Client: The target is a DUF960 family protein from Bacillota, possibly just one domain of it: MEYKFNGSRYVTRGISLGIPSALVMYLWGIIEERKKNKGVPMDYLQIFKLKSERKNRKRNLIITLSQEQPPYEEVHIISKFSDITEKIYVIDDIDHVTMLLPEEY

The starting design is an 83-residue minibinder: QKKPKITVEIQFTIKPDGSIDLTIRMGSDSDDEEARKLRAEVKQRVDLFKERALSGDPEEILEALREFVDYLKKNNVEEKVIQ

Co-folded model of the target and the binder:
């Protein structure tokens, strides 16, 4: 109940330099949609895993958003964006919501 | 002991070129041992559906969706399909 992800949004240097800005905006959109799910409260740590896959001459980006408690996972398969493999954190720290790489934790 | 409640929501859009954007959401109201076992079984079925969805063949994807939804209903998983 306490983690609403409503604070000011920040991205770290690693995100700013390493992730295309359109994809960053897309990931924020996923967070905003996630916030609407009143049946499963958000954990303070939201984990994105991004993986591109080619199958049958089609390229898809697979975006997994997950949290530990309560368990929640969502998977997005979309036909957009370049090849990318990344793990990305989004953390709610009350008046800040920060997107960062795991090594920047 | 209460049965764990697992929810699955499936949202998809079929584009004019025949490709599909797909979102699968899976949540659980508990994390005890029974919930972990059921969640693992459901995740295996999510992964099977995901792999068939990556095929890119609309007829195969719709059949996989039907099979997945049938599995969810048989196992008392609360499910919702959008579009």
């Amino acid at each position: 109940m306490e983690y609403k992800f409503n604070g000011s949004r920040y991205v770290t240097r690693g995100i700013s330099l390493g992730i295309p800005s359109a994809l960053v905006m897309y990931l924020w959109g996923i967070i905003e949609e996630r916030k609407k799910n009143k049946g499963v409260p958000m954990d303070y740590l939201q984990i994105f895993k991004l993986k591109s896959e080619r199958k049958n001459r089609k390229r898809n980006l697979i975006i997994t958003l997950s949290q530990e408690q309560p368990p929640y996972e969502e998977v997005h398969i979309i036909s957009k964006f370049s090849d990318i493999t990344e793990k990305i954190y989004v953390i709610d720290d009350i008046d800040h919501v920060t997107m960062l790489l795991p090594e920047e934790y | 002991q209460k049965k764990p409640k697992i929810t699955v929501e499936i949202q998809f859009t079929i584009k004019p070129d025949g490709s599909i954007d797909l979102t699968i959401r899976m949540g659980s109201d508990s994390d005890d041992e029974e919930a972990r076992k059921l969640r693992a079984e459901v995740k295996q079925r999510v992964d099977l559906f995901k792999e068939r969805a990556l095929s890119g063949d609309p007829e195969e994807i719709l059949e996989a969706l039907r099979e997945f939804v049938d599995y969810l209903k048989k196992n008392n998983v609360e499910e919702k399909v959008i579009q």

How does it sit?

Consultant: All the structures here, and every gain, loss or tie, are computed rather than measured. The binder's second strand pairs with a target strand, with binder L22, I24, M26 and S28 making backbone hydrogen bonds to target I77, V75, E73 and P71. The binder's first helix lies alongside, reaching from target P71 to I62 and K55. Each step is compared with the template, the best design so far.

Client: What happens with I24T? Binder I24 pairs with the backbone of target V75.

Consultant: It is expected to reduce affinity. The pairing survives, but the binder's helix loses contacts with target K55, N56 and N60. A smaller, polar side chain may support the strand and helix less well.

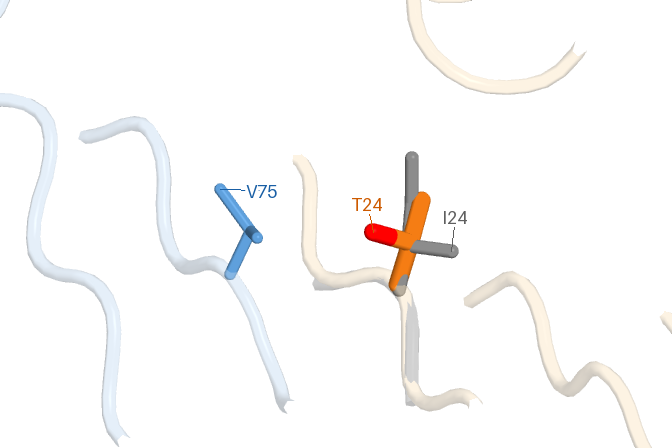
Close-up of I24T by target V75, with the old side chain gray, the new one orange and target residues blue. Dashes in these pictures mark polar contacts in a single prediction; a bond that most other predictions lack is treated as absent in the text.

Client: And V46R? Binder V46, in the helix, has no steady target contact.

Consultant: That comes out ahead in the prediction and becomes the template. Arginine forms a salt bridge with target E73 and rests against V75, probably because it has the reach and charge that valine lacks.

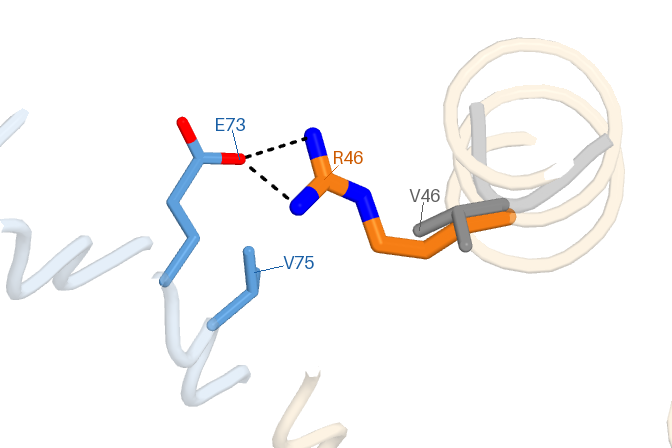
V46R with target E73 and V75.

Client: What about E51A? The backbone of binder E51 hydrogen-bonds to target K55.

Consultant: Predicted affinity is about the same, so the template stays. Alanine keeps that bond, suggesting the glutamate side chain adds little.

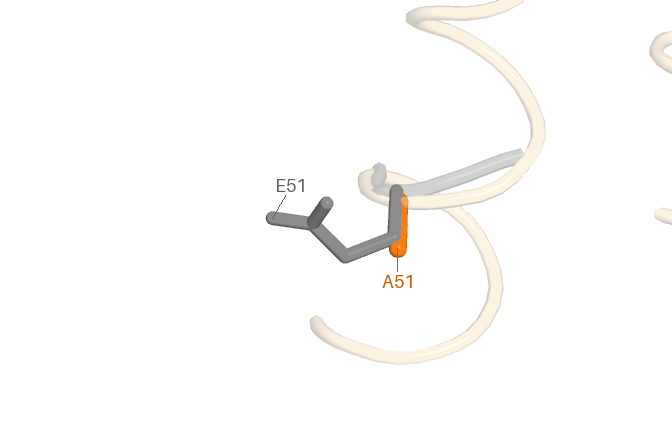
E51A, with no target residue near enough to draw.

Client: How does K15Q/I24Y fare? Binder K15 hydrogen-bonds to target S79, and I24 pairs with target V75.

Consultant: It falls far behind in the prediction. Q15 has no steady contact. Y24 still pairs, but the binder loses contacts with target K55, K58 and N60, despite a new salt bridge from its K50 to target E53. The resemblance to I24T hints that position 24 helps seat the helix, though either mutation could be responsible.

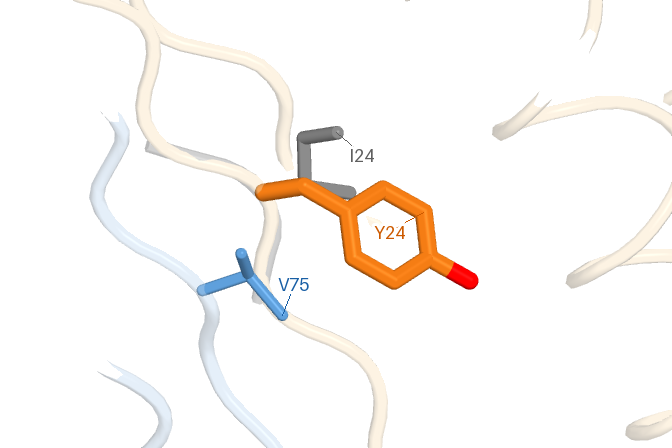
I24Y beside target V75.

Client: What of R46H? Binder R46 has that salt bridge to target E73 and lies against V75.

Consultant: The prediction puts it behind. Histidine only grazes both residues, likely because it is shorter and mostly uncharged.

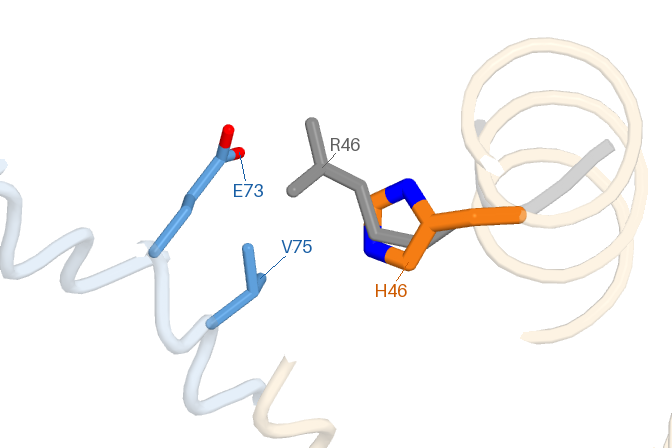
R46H with target E73 and V75.

Client: And K15R, at the binder lysine that bonds to target S79?

Consultant: No real change in affinity is expected, and it is not kept. Arginine instead lies against target K80, where the added contact may be offset by repulsion between like charges.

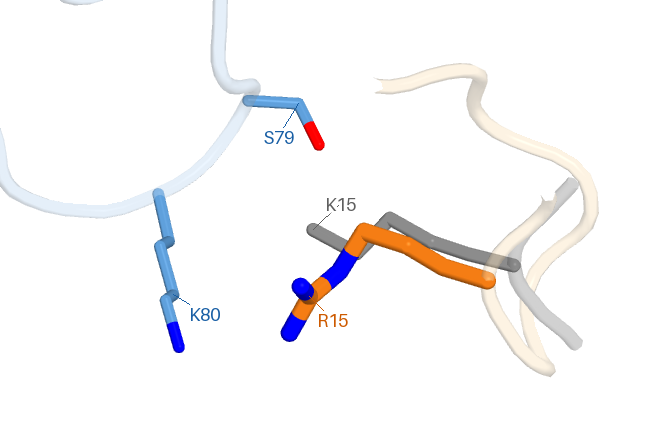
K15R near target S79 and K80.

Client: What about T23A/R39Y? Binder T23 touches and hydrogen-bonds to target H76, while binder R39 rests on target P71.

Consultant: The pair is expected to enhance affinity, and both mutations join V46R in the template. A23 still touches H76. Y39 lies against target P71 and Y72 and hydrogen-bonds to the backbone of E73, while binder S28 and D31 gain contacts along target Q69 to P71. A flat ring plausibly suits this proline and tyrosine surface, but the step cannot divide the credit.

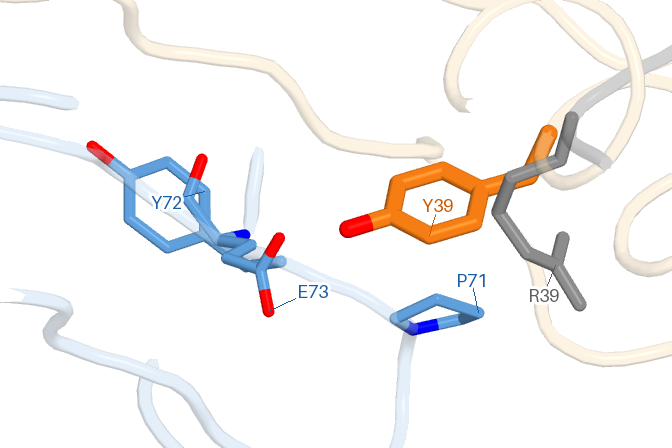
R39Y with target P71, Y72 and E73.

Client: How about R25K/L54V? Binder R25 forms a salt bridge with target E74. Binder L54 touches target I62 and I77, and its backbone bonds to N60.

Consultant: They come out level in the prediction, leaving the template unchanged. K25 touches E74 without the salt bridge. V54 loses I62 but adds a backbone bond to target K58, and binder E51 bridges to target K55. The losses and gains may cancel.

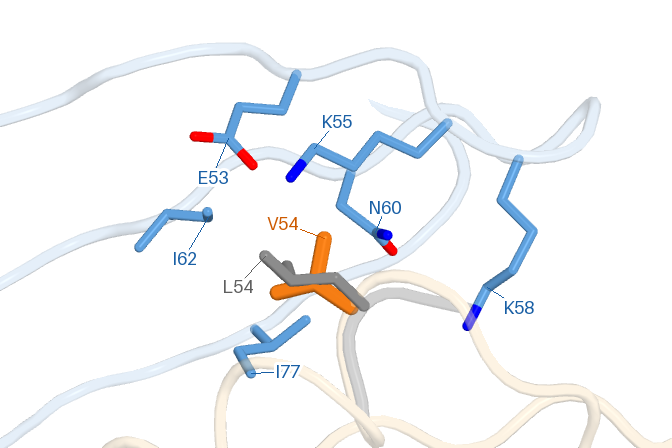
L54V among target E53, K55, K58, N60, I62 and I77.

Client: And Y39E? Binder Y39 covers target P71 and Y72 and bonds to the E73 backbone.

Consultant: That is expected to reduce affinity sharply. Glutamate finds no steady partner, binder S28 loses its hold on target P71, and binder D31 no longer packs against target Q69. Removing the ring and putting a negative charge near target E73 probably both hurt.

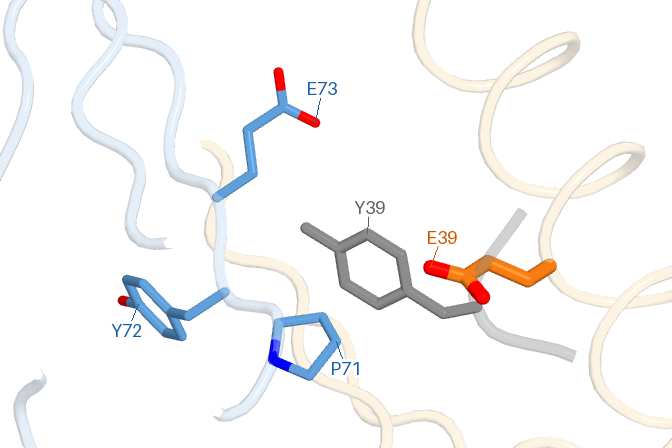
Y39E by target P71, Y72 and E73.

Client: What does A23V do? Binder A23 sits against target H76.

Consultant: The prediction is essentially a tie, so alanine stays. Valine touches the same histidine, and its extra bulk seems to add nothing.

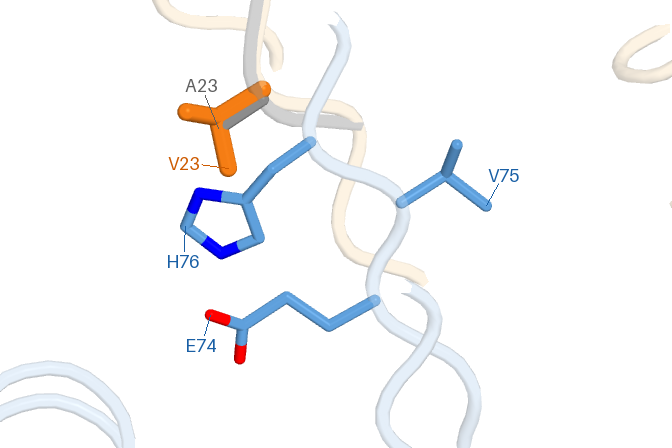
A23V with target E74, V75 and H76.

Client: What about L22R/Y39R? Binder L22 pairs with target I77, and Y39 has its ring on target P71 and Y72.

Consultant: This lands far behind in the prediction. R22 keeps the pairing and touches I77, but binder K15 and D21 lose their bonds to target S79. R39 retains only P71. Both a charge beside hydrophobic I77 and the missing ring could contribute.

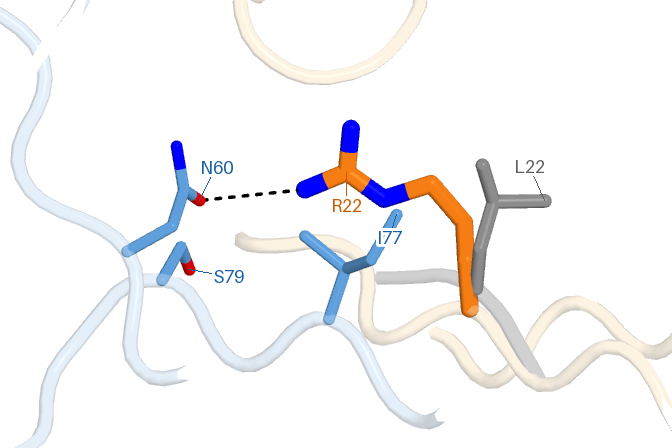
L22R near target N60, I77 and S79.

Client: And L22A/G27A? Binder L22 pairs with target I77, while binder G27 only brushes target V40, P71 and Y72.

Consultant: Affinity is expected to drop. A22 still pairs, and A27 meets V40 and Y72, but binder D31 loses its packing along target Q69 to P71. The added methyl may displace that loop, though shrinking L22 could also cost something.

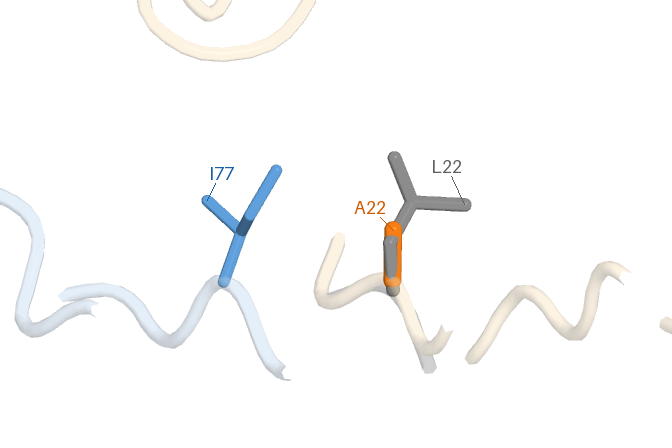
L22A beside target I77.

Client: How does R25M/G27V do? It replaces binder R25, bridged to target E74, and that same lightly touching glycine.

Consultant: A large reduction in affinity is predicted. M25 touches target Y72 and E74 with no salt bridge, and V27 lies against target V40 and Y72. Binder D31 again loses its packing. That repetition suggests there is little room at position 27, although neither step changes it alone.

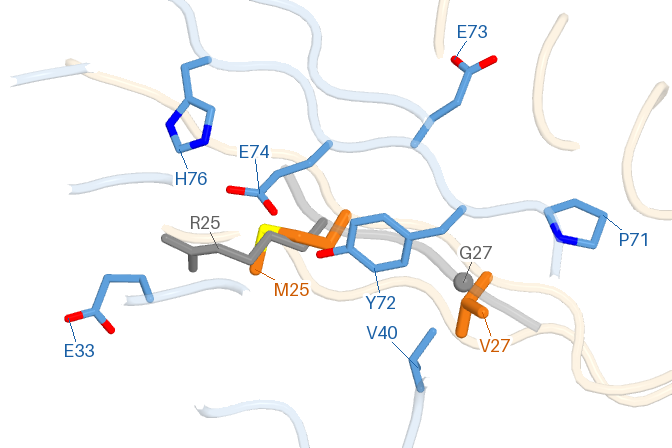
R25M and G27V with target E33, V40, P71, Y72, E73, E74 and H76.

Client: What about D31E/R46K? Binder D31 bonds to target Q69 and lies along Q69 to P71, and binder R46 bridges to target E73.

Consultant: The pair comes out behind in the prediction. K46 keeps the salt bridge, but E31 loses the hydrogen bond and the P71 contact, and binder D47 comes close to the like-charged target E73. The longer acid may fit the loop less well, but lysine may share the blame.

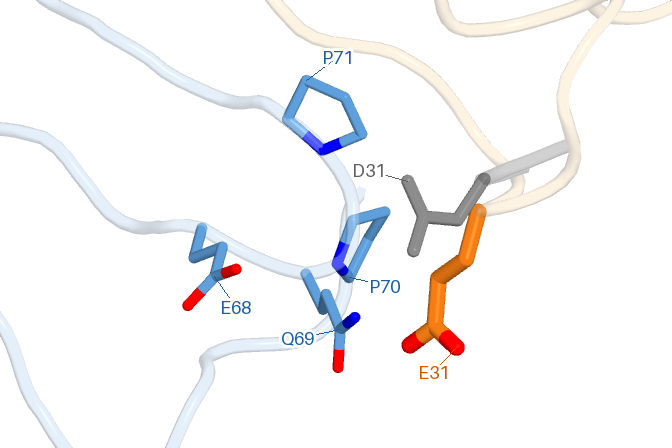
D31E with target E68, Q69, P70 and P71.

Client: And Y39M/L54N? Binder Y39 rests on target P71 and Y72, and binder L54 on target I62 and I77.

Consultant: Together they are expected to reduce affinity. M39 keeps only P71. N54 hydrogen-bonds to target E53 and N60 and touches K55 and I77, but loses I62. The new polar bonds apparently fail to make up for the lost packing at one or both sites.

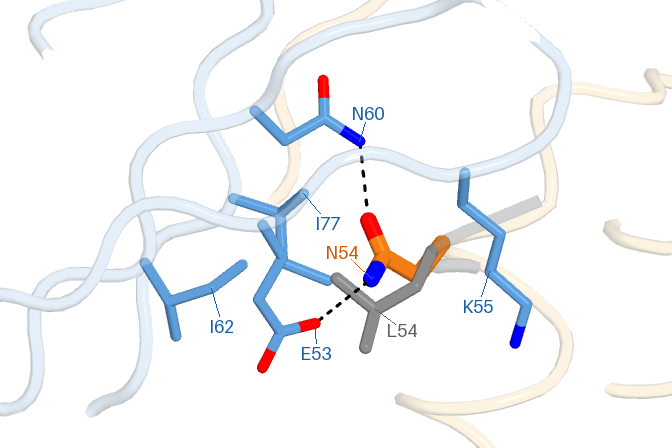
L54N among target E53, K55, N60, I62 and I77.

Client: What happens with D17H/A23G? Binder D17 forms a salt bridge with target K80, and A23 touches target H76.

Consultant: It trails the template in the prediction. H17 has no steady contact, and G23 hardly reaches target V75 and H76. The lost salt bridge could explain it, as could glycine's tendency to loosen a strand.

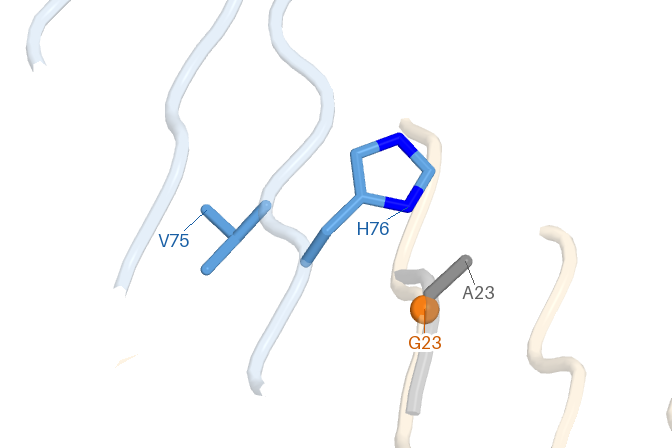
A23G by target V75 and H76.

Client: And Y39F? Binder Y39 has both its ring contacts and its bond to the backbone of target E73.

Consultant: Affinity is expected to hold about steady, and tyrosine stays. Phenylalanine still covers target P71 and Y72 without that bond, which suggests the ring matters more than the hydroxyl.

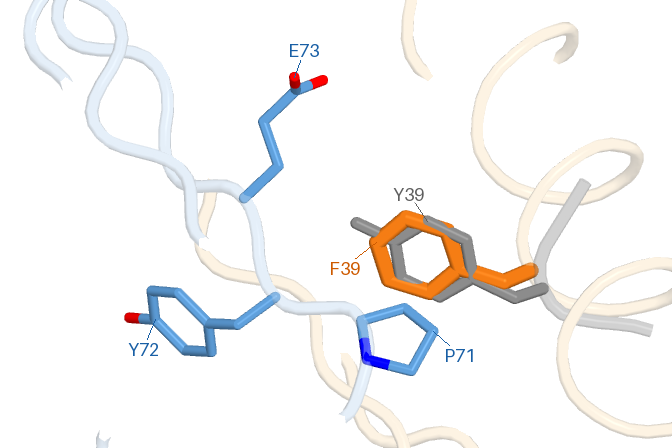
Y39F with target P71, Y72 and E73.

Client: What about S55L? Binder S55 only skims target K55, N56 and K58.

Consultant: It comes out about even and is not adopted. Leucine touches target K55 and its backbone bonds to N56, while binder L54 loses its bond to target N60. This end of the helix seems to trade one contact for another.

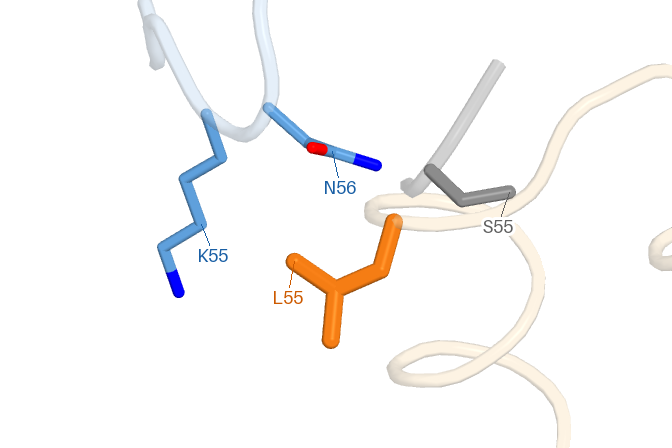
S55L near target K55 and N56.

Client: Which design is best overall?

Consultant: The one carrying T23A/R39Y/V46R, which comes out far ahead of the start in the prediction and has a confidently modelled interface: QKKPKITVEIQFTIKPDGSIDLAIRMGSDSDDEEARKLYAEVKQRRDLFKERALSGDPEEILEALREFVDYLKKNNVEEKVIQ

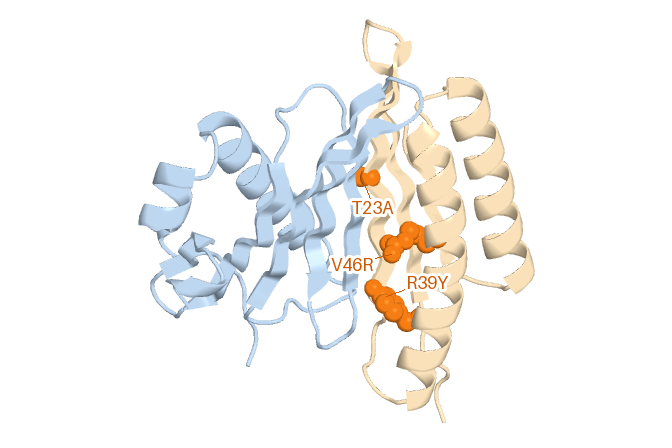
The final complex, with the target pale blue, the binder pale orange and side chains that differ from the start as orange spheres.

Client: So what does this target want from a binder?

Consultant: The predictions favor a strand paired along target P71 to I77, with a helix beside it. On that helix they favor an aromatic ring at binder position 39, covering target P71 and Y72, and arginine at 46, reaching target E73. Leucine at 54 meets target I62 and I77, though valine appears tolerable alongside R25K.

In the binder's strand, they favor isoleucine at 24 and alanine or valine at 23. On the evidence of paired mutations only, they also favor keeping binder L22, G27, D31 against target Q69 to P71, and D17 opposite target K80. Binder positions 51 and 55 look more forgiving.

The clearest things to avoid are glutamate at 39, histidine or valine at 46, and threonine at 24. Tyrosine at 24, arginine at 22, glycine at 23 and added bulk at 27 are also suspect. A new contact is not always a predicted gain, especially when the binder's neighboring loop or helix loses its own.